# Redesigning a nanobody against a DinB-like domain

Target, a DinB-like domain-containing protein from Flavobacteriales: MITKPTELNTSKYFAGYVNLAKGGALIESLEDACEEALVVYQKVSEEQAEFAYADGKWTVKQLVQHVIDTERVFGYRALSIARGDQQNLCGFEEDAFASNDHASLRSWEDIIREYVIVRESTIALFDSFAEAVLDNAGTANGVGFTPRVLGWVLSGHDTHHLNVLKERYLINF

Starting nanobody, numbered like the target by simple count along the chain: DVQLQASGGGSVQAGGSLRLSCVASQNVSGLFFMGWYRQVPGSQRERVALISSVSTRYAGSVEGRFTISRDNAKNSIYLQMNNLKPEDSAVYYCRALRFRYYWGQGTQVTVSS

The two are predicted to dock like this:
């Protein structure tokens, strides 16, 4: 069972996501967040998935692709740190990734399918970690992390963007 | 697309047992989140049990009495229901996830006191 960290040795920004994450066990938290997200995602039509609530904001497709991309990047960080990597791992440019994701060329169903596949991969990864490695100290983009923290950040990040989707993108339905 | 066939419902006295089966048209090892849900008339479906590649989870009202399992060789999931109570009476549905939710047709469970 992977509980929330007792000490948040990470930036205030990422600590906010840990605090937003629901539940007391990480695997259950990731499963519940996925189920909640799919309830919302399956209400979104193809037309709505191209919607951005304001000029310069991501479409629904881009927002969900950002969630997927972040999960892949943070999954790699968790893997690397669990394996003992001491390097300062690279950051990524979220807006550049979103601008180049070509999400408008993909069906909404295809993006949802990728979301699920990546979540299953993340769950399998964290389930594979021995207790001894969950608190390995590492660094990514100059910020301190452990595999435990990264997992809880992912759950909270998912919840955050689900709230953004409900509050900003679907407010007029 | 995935087609799900649920079976095994019926009538039983309180304290009894039933085993529900759900057969999938595709290999269940490729289906990620599978589960059992139940619905009484006038209510929303509630999750009873969930099985993933790594865990099983249960609603608090059924924990310790119900067991979800998967048999990949038979493309099936099961719900073993022990020590049944009248409040367990409902239509039970299996659900599977691939890229969206797929639902089986319901099977009625009726528990008499």
């Amino acid at each position: 069972m992977i509980t929330k960290p007792t000490e948040l040795n990470t930036s205030k920004y990422f600590a906010g996501y840990v605090n937003l994450a629901k539940g007391g066990a990480l695997i259950e938290s990731l499963e519940d967040a996925c189920e909640e997200a799919l309830v919302v995602y399956q209400k979104v039509s193809e037309e709505q998935a191209e919607f951005a609530y304001a000029d310069g904001k991501w479409t629904v497709k881009q927002l969900v692709q950002h969630v997927i991309d972040t999960e892949r990047v943070f999954g790699y960080r968790a893997l690397s740190i669990a394996r003992g990597d001491q390097q300062n791992l690279c950051g990524f440019e979220e807006d550049a990734f979103a601008s180049n994701d070509h999400a408008s060329l993909r069906s909404w169903e295809d993006i949802i399918r990728e979301y699920v596949i990546v979540r299953e991969s993340t769950i399998a990864l964290f389930d594979s970690f021995a207790e001894a490695v969950l608190d390995n100290a590492g660094t990514a983009n100059g910020v301190g992390f452990t595999p435990r923290v990264l997992g809880w950040v992912l759950s909270g990040h998912d919840t955050h963007h689900l709230n953004v989707l409900k509050e900003r993108y679907l407010i007029n339905f | 697309d995935v087609q799900l066939q649920a079976s095994g419902g019926g009538s039983v006295q309180a304290g009894g047992s039933l085993r529900l089966s759900c057969v999938a048209s595709q290999n269940v090892s490729g289906l990620f989140f599978m589960g059992w849900y139940r619905q009484v008339p006038g209510s929303q479906r509630e999750r009873v049990a969930l099985i993933s590649s790594v865990s099983t989870r249960y609603a608090g009202s059924v924990e310790g009495r119900f067991t979800i399992s998967r048999d990949n060789a038979k493309n099936s999931i099961y719900l073993q229901m022990n020590n049944l109570k009248p409040e367990d009476s409902a239509v039970y549905y299996c659900r599977a996830l691939r890229f969206r939710y797929y639902w089986g047709q319901g099977t009625q469970v009726t528990v008499s006191s």

Every structure here is modeled and every effect on binding is computed from such models; none of it has been tested at the bench.

## The CDR2 loop and its CDR1 neighbor

What happens to the starting nanobody, the first baseline, when F32 in CDR1 and L50 in CDR2 both turn polar, as F32H and L50N?

The variant scores below the baseline, which stays as it is. In the baseline, the binder's F32 packs against the target's V116, I117 and E120, while L50 makes only slight contact with E31. In the variant, neither new side chain settles into a reliable position. Losing the greasy surface of F32 may contribute, but with two mutations made together, neither can be given the blame.

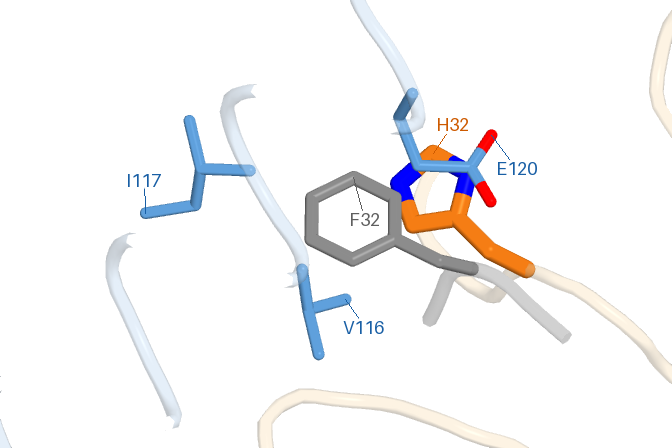
Close-up of F32H, with the old side chain in gray, the new one in orange and the target's V116, I117 and E120 in blue. Dashes in these pictures mark polar contacts in a single prediction; the text counts only contacts that most of the models share.

How does the baseline respond if R57, in CDR2, becomes an aromatic residue through R57F?

A predicted loss follows, and R57 stays. This arginine packs on the target's E28 and forms salt bridges with E31 and D32. The model gives no dependable placement for F57, so its new contacts can't be read. The likely problem is charge: phenylalanine has none to offer a target surface this acidic.

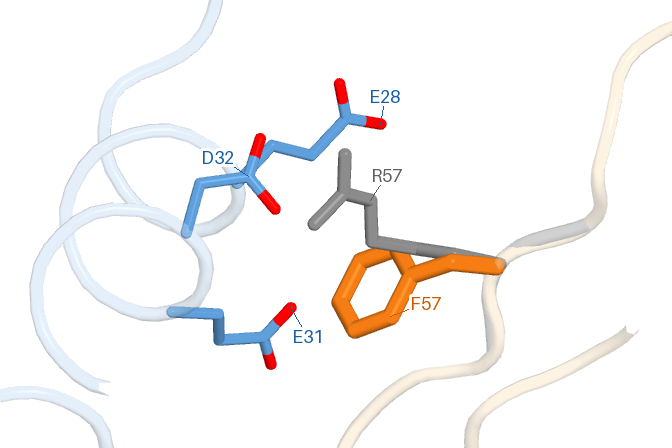
Close-up of R57F laid onto the earlier design's pose, with the target's E28, E31 and D32.

Would a long, flexible side chain serve at the same position, as in R57M?

It scores below the baseline too, so the arginine is kept. Methionine comes closer to arginine in shape than phenylalanine does, yet the model can't place it with confidence either. What it lacks is the positive charge that pairs with the target's E31 and D32, which is probably what matters here.

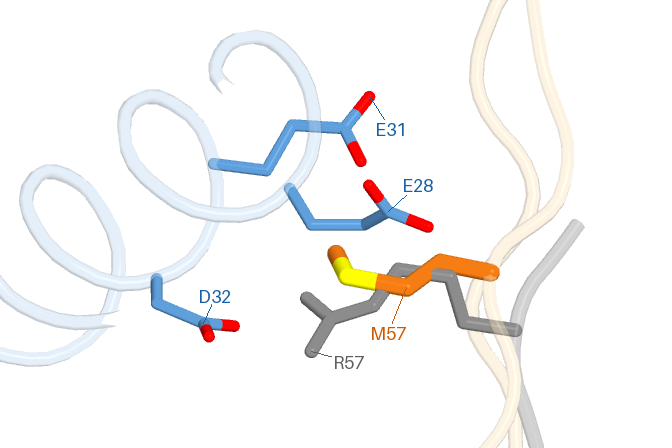
Close-up of R57M, with the target's E28, E31 and D32.

What does one extra carbon do at V54, also in CDR2, when the mutation is V54L?

Almost nothing: the two designs score about level, and the baseline keeps its valine. Both V54 and L54 pack on the target's I123 and D127. Since leucine is also greasy and only slightly larger, it probably does the same job in the same place.

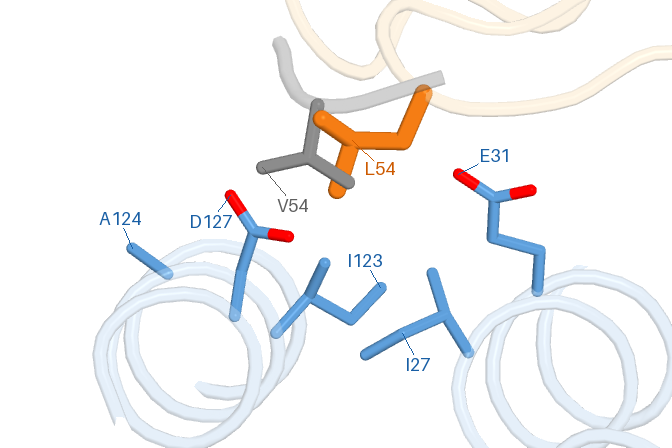
Close-up of V54L, with the target's I27, E31, I123, A124 and D127.

Can an aromatic ring that carries a hydroxyl group replace the arginine at 57, as R57Y?

The variant is predicted to bind less well than the baseline, and R57 remains. The salt bridges to the target's E31 and D32 belong to the arginine, and Y57 has no trustworthy pose to show what takes their place. A hydroxyl can hydrogen-bond, but it brings no positive charge, which may be why it falls short beside these acids.

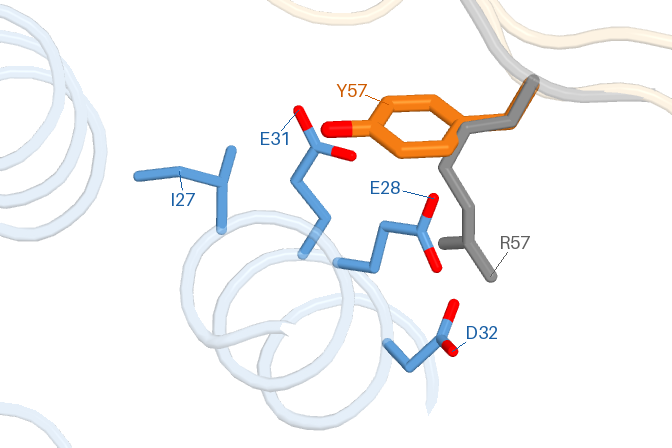
Close-up of R57Y laid onto the earlier design's pose, with the target's I27, E28, E31 and D32.

What if S55, a small CDR2 residue, becomes the largest side chain of all through S55W?

This is a predicted loss, and the serine stays. S55 makes a hydrogen bond to the target's E31. Where W55 goes is unclear from the model, so its contacts remain unknown. Sheer size is the plainest suspect: a spot filled by serine may have no room for tryptophan.

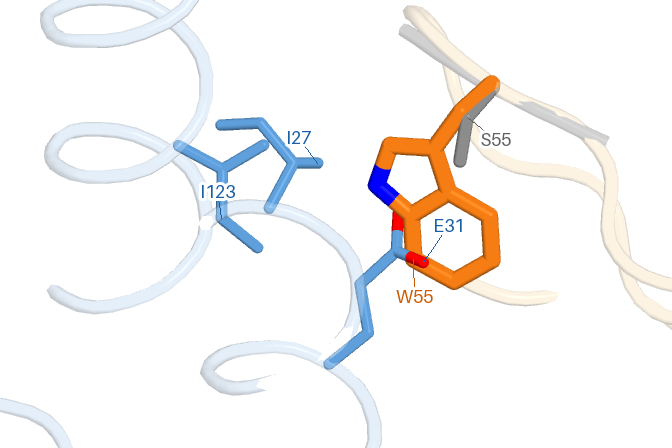
Close-up of S55W laid onto the earlier design's pose, with the target's I27, E31 and I123.

How does V54 fare when its greasy side chain gives way to an acidic one, V54E?

The variant scores below the baseline and isn't carried forward. V54 packs on the target's I123 and D127, a pairing that leucine preserves. Glutamate finds no settled position in the model. Its negative charge would sit near that of D127, and repulsion between the two is a reasonable explanation.

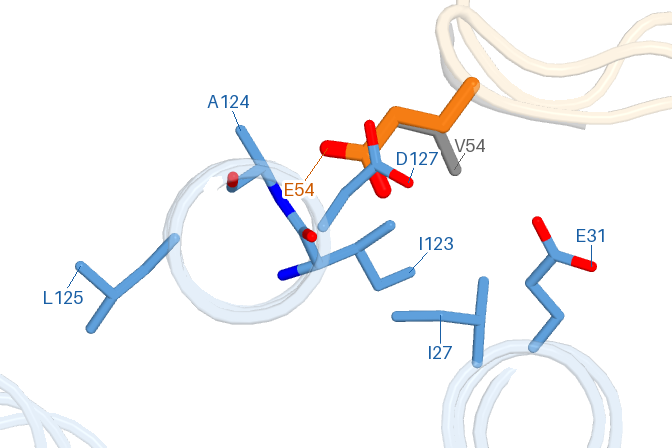
Close-up of V54E laid onto the earlier design's pose, with the target's I27, E31, I123, A124, L125 and D127.

And if S55 keeps its hydroxyl but gains a methyl group, as S55T?

Now there is a predicted gain, and S55T joins the baseline. T55 keeps the hydrogen bond to the target's E31 and also packs against that residue. Elsewhere, the binder's F32 gains contact with C34. The extra methyl group probably supplies the added packing while staying small enough for the site.

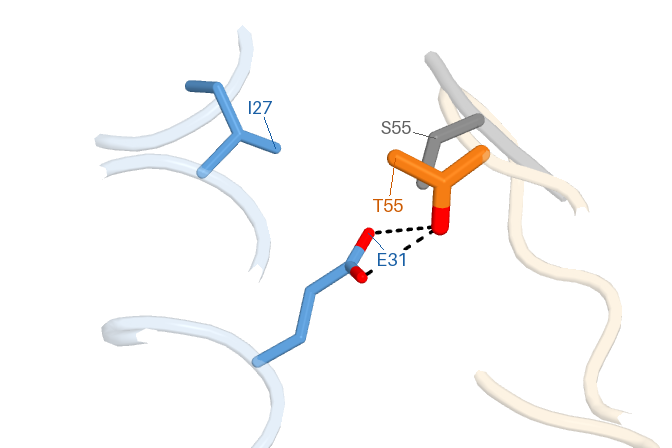
Close-up of S55T, with the target's I27 and E31.

## The CDR3 loop, with R57 and F32

What comes of changing R57 in CDR2 and L97 in CDR3 together, as R57Y and L97I?

The predicted loss is large, and neither mutation is kept. R57 gives up its salt bridges to the target's E31 and D32, and L97 its packing on E35 and L38; the model places neither replacement reliably. Because R57Y alone already scores below an earlier baseline, the missing charge probably accounts for part of the drop. What L97I adds, for good or ill, can't be separated out.

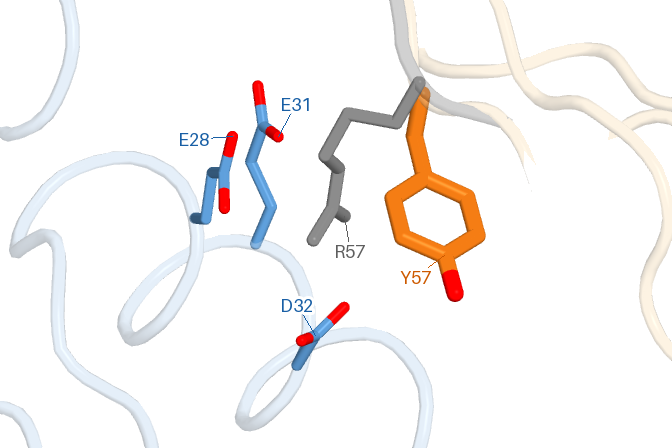
Close-up of R57Y laid onto the earlier design's pose, with the target's E28, E31 and D32.

Does Y101, near the end of CDR3, do better or worse as a purely aliphatic residue, Y101I?

It scores above the baseline, and Y101I is carried forward. The tyrosine side chain has a hydrogen bond to the backbone of the target's E35, which isoleucine can't make. I101 still packs on L38, V39 and Q42, and its own backbone keeps a hydrogen bond to Q42. On contacts alone this looks like a loss, so the gain isn't fully explained; perhaps a greasy side chain simply suits L38 and V39 better.

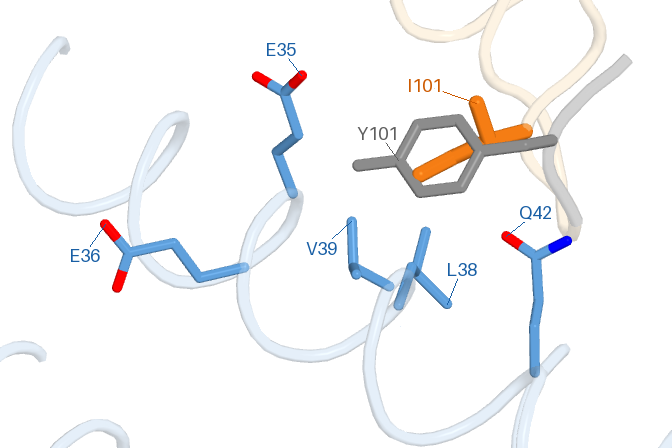
Close-up of Y101I, with the target's E35, E36, L38, V39 and Q42.

With the baseline now changed, what does F32H do on its own?

It scores about the same, so the phenylalanine stays. F32 packs on the target's C34, V116, E120 and I123; H32 keeps V116 and E120 and adds a hydrogen bond to E120. The whole pose shifts as well. The binder's F33 picks up V116, R119 and E120, while S52 loses its hydrogen bond to E31 and V54 its packing on I123 and D127. These gains and losses may roughly cancel.

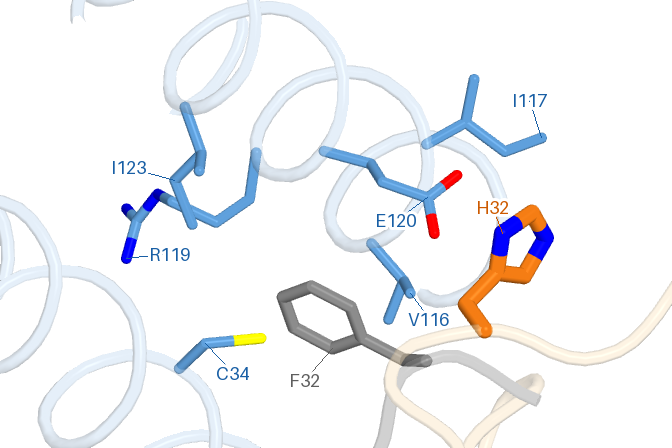
Close-up of F32H, with the target's C34, V116, I117, R119, E120 and I123.

What if L97, in the middle of CDR3, turns polar through L97N?

There is no clear change in score, and the baseline keeps L97. The leucine packs on the target's E35 and L38, whereas N97 touches only L38. Losing one contact and much of the greasy character costs little here, which suggests that this position isn't strongly dependent on a greasy side chain.

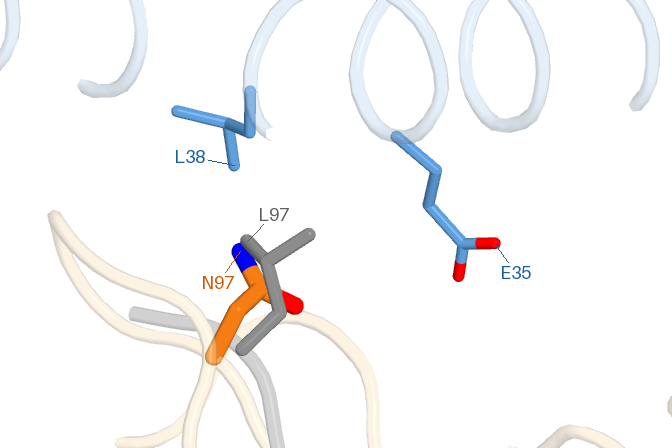
Close-up of L97N, with the target's E35 and L38.

## The CDR1 loop beside CDR2 and CDR3

How does the baseline take a pair of mutations at F33 in CDR1 and R57 in CDR2, F33Y with R57V?

It scores far below the baseline, and both mutations are dropped. F33 packs on the target's E35, and R57 holds E31 and D32 through salt bridges. Neither Y33 nor V57 gets a dependable position. Removing the charge at 57 is a likely contributor, as every uncharged replacement there comes with a predicted loss, but the effect of F33Y stays hidden.

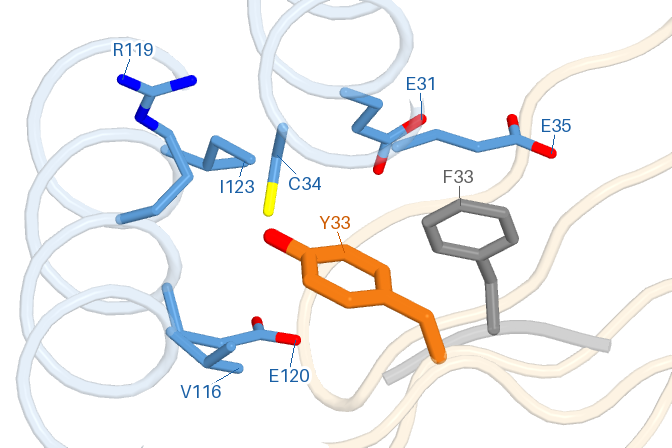
Close-up of F33Y, with the target's E31, C34, E35, V116, R119, E120 and I123.

What if F33 becomes a positively charged residue instead, F33R?

The design scores above the baseline and replaces it. R33 packs on the target's E31 and forms salt bridges with E31, D32 and E35, where F33 only packs on E35. Around it, F32 gains E31, T55 gains E28, and R57 swaps its salt bridge to E31 for one to E28 while keeping D32. V54 loses I123. A second positive charge among so many acids is the likely source of the gain.

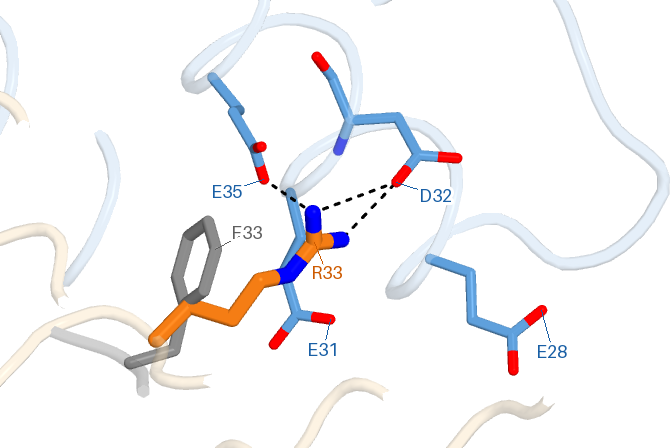
Close-up of F33R, with the target's E28, E31, D32 and E35.

Do two modest swaps between greasy residues, L31M in CDR1 and L97V in CDR3, make a difference together?

Yes, a predicted gain, and both enter the baseline. The contacts don't explain it. Residue 31 has no lasting contact with the target before or after. V97 keeps the packing on E35 but gives up L38, and the binder's Y37 loses its hydrogen bond to E35. The credit belongs to the pair, since neither mutation is tried alone.

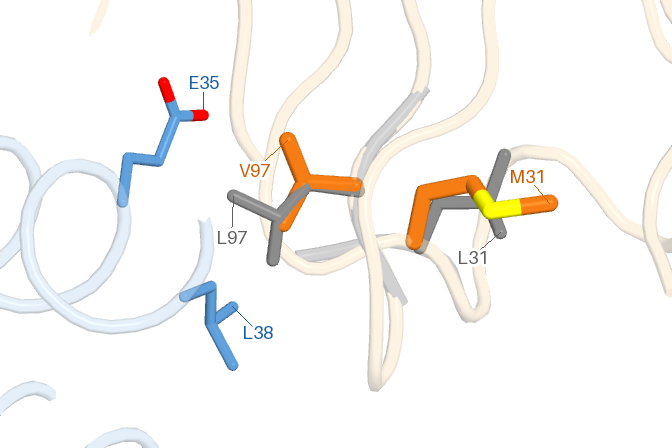
Close-up of L97V and L31M, with the target's E35 and L38.

What follows when F32 in CDR1 and F99 in CDR3 change together, as F32M and F99Y?

The pair scores below the baseline, so both phenylalanines stay. F32 reaches the target's E31, C34, E35, V116, R119, E120 and I123, but M32 keeps only E31, C34 and E120. Y99 packs on R113, V116 and I117 just as F99 does. The lost aromatic surface at 32 is the more visible change, though a cost from F99Y can't be excluded.

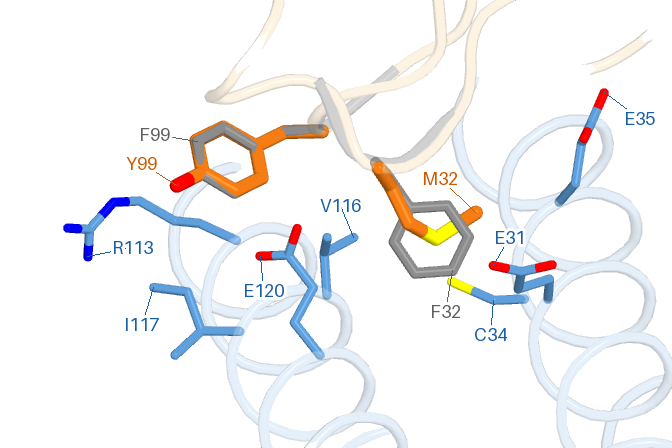
Close-up of F32M and F99Y, with the target's E31, C34, E35, R113, V116, I117 and E120.

## The whole interface

The best design overall is therefore the last baseline, which carries L31M, F33R, S55T, L97V and Y101I. It scores far above the starting nanobody, a large predicted gain.

Final nanobody: DVQLQASGGGSVQAGGSLRLSCVASQNVSGMFRMGWYRQVPGSQRERVALISSVTTRYAGSVEGRFTISRDNAKNSIYLQMNNLKPEDSAVYYCRAVRFRIYWGQGTQVTVSS

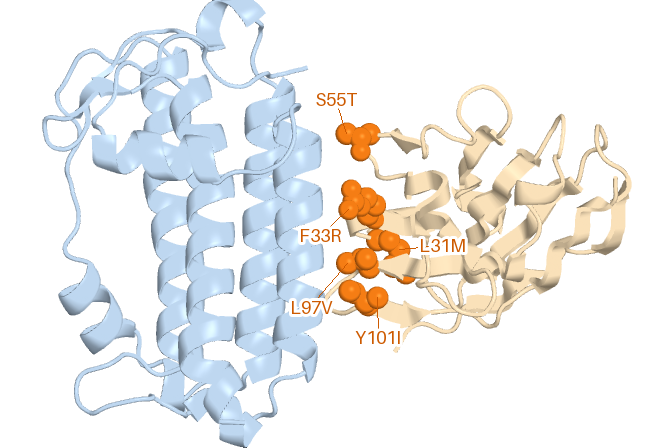
The whole final complex, with the target in pale blue, the binder in pale orange and the side chains that differ from the start as orange spheres.

## What this target wants from a binder

The predictions favor positive charge opposite the target's acidic cluster of E28, E31, D32 and E35. Arginine at 57 is the clearest case: phenylalanine, methionine and tyrosine each score lower alone, and tyrosine and valine also appear in pairs that do far worse. Arginine at 33 adds to this, while R47 and R95 make further salt bridges in the final model but are never varied.

Beside the acids lies a greasier area around C34, V116, I117 and I123. F32 and F99 cover it, and an aromatic residue looks favorable at 32. Histidine alone holds level there, while methionine appears only in a losing pair, so the case against it is tentative.

Position 54 favors a modest aliphatic side chain, valine or leucine, and a negative charge is best avoided. Position 55 favors a small residue with a hydroxyl, threonine over serine, and not tryptophan. At 101, near L38 and V39, isoleucine is preferred to tyrosine.

Position 97 is less settled. Asparagine roughly matches leucine, valine is favored only alongside L31M, and isoleucine is seen only beside a harmful change at 57. The separate effects of L50N, F33Y and F99Y are open as well, and are best tried singly before anyone relies on them.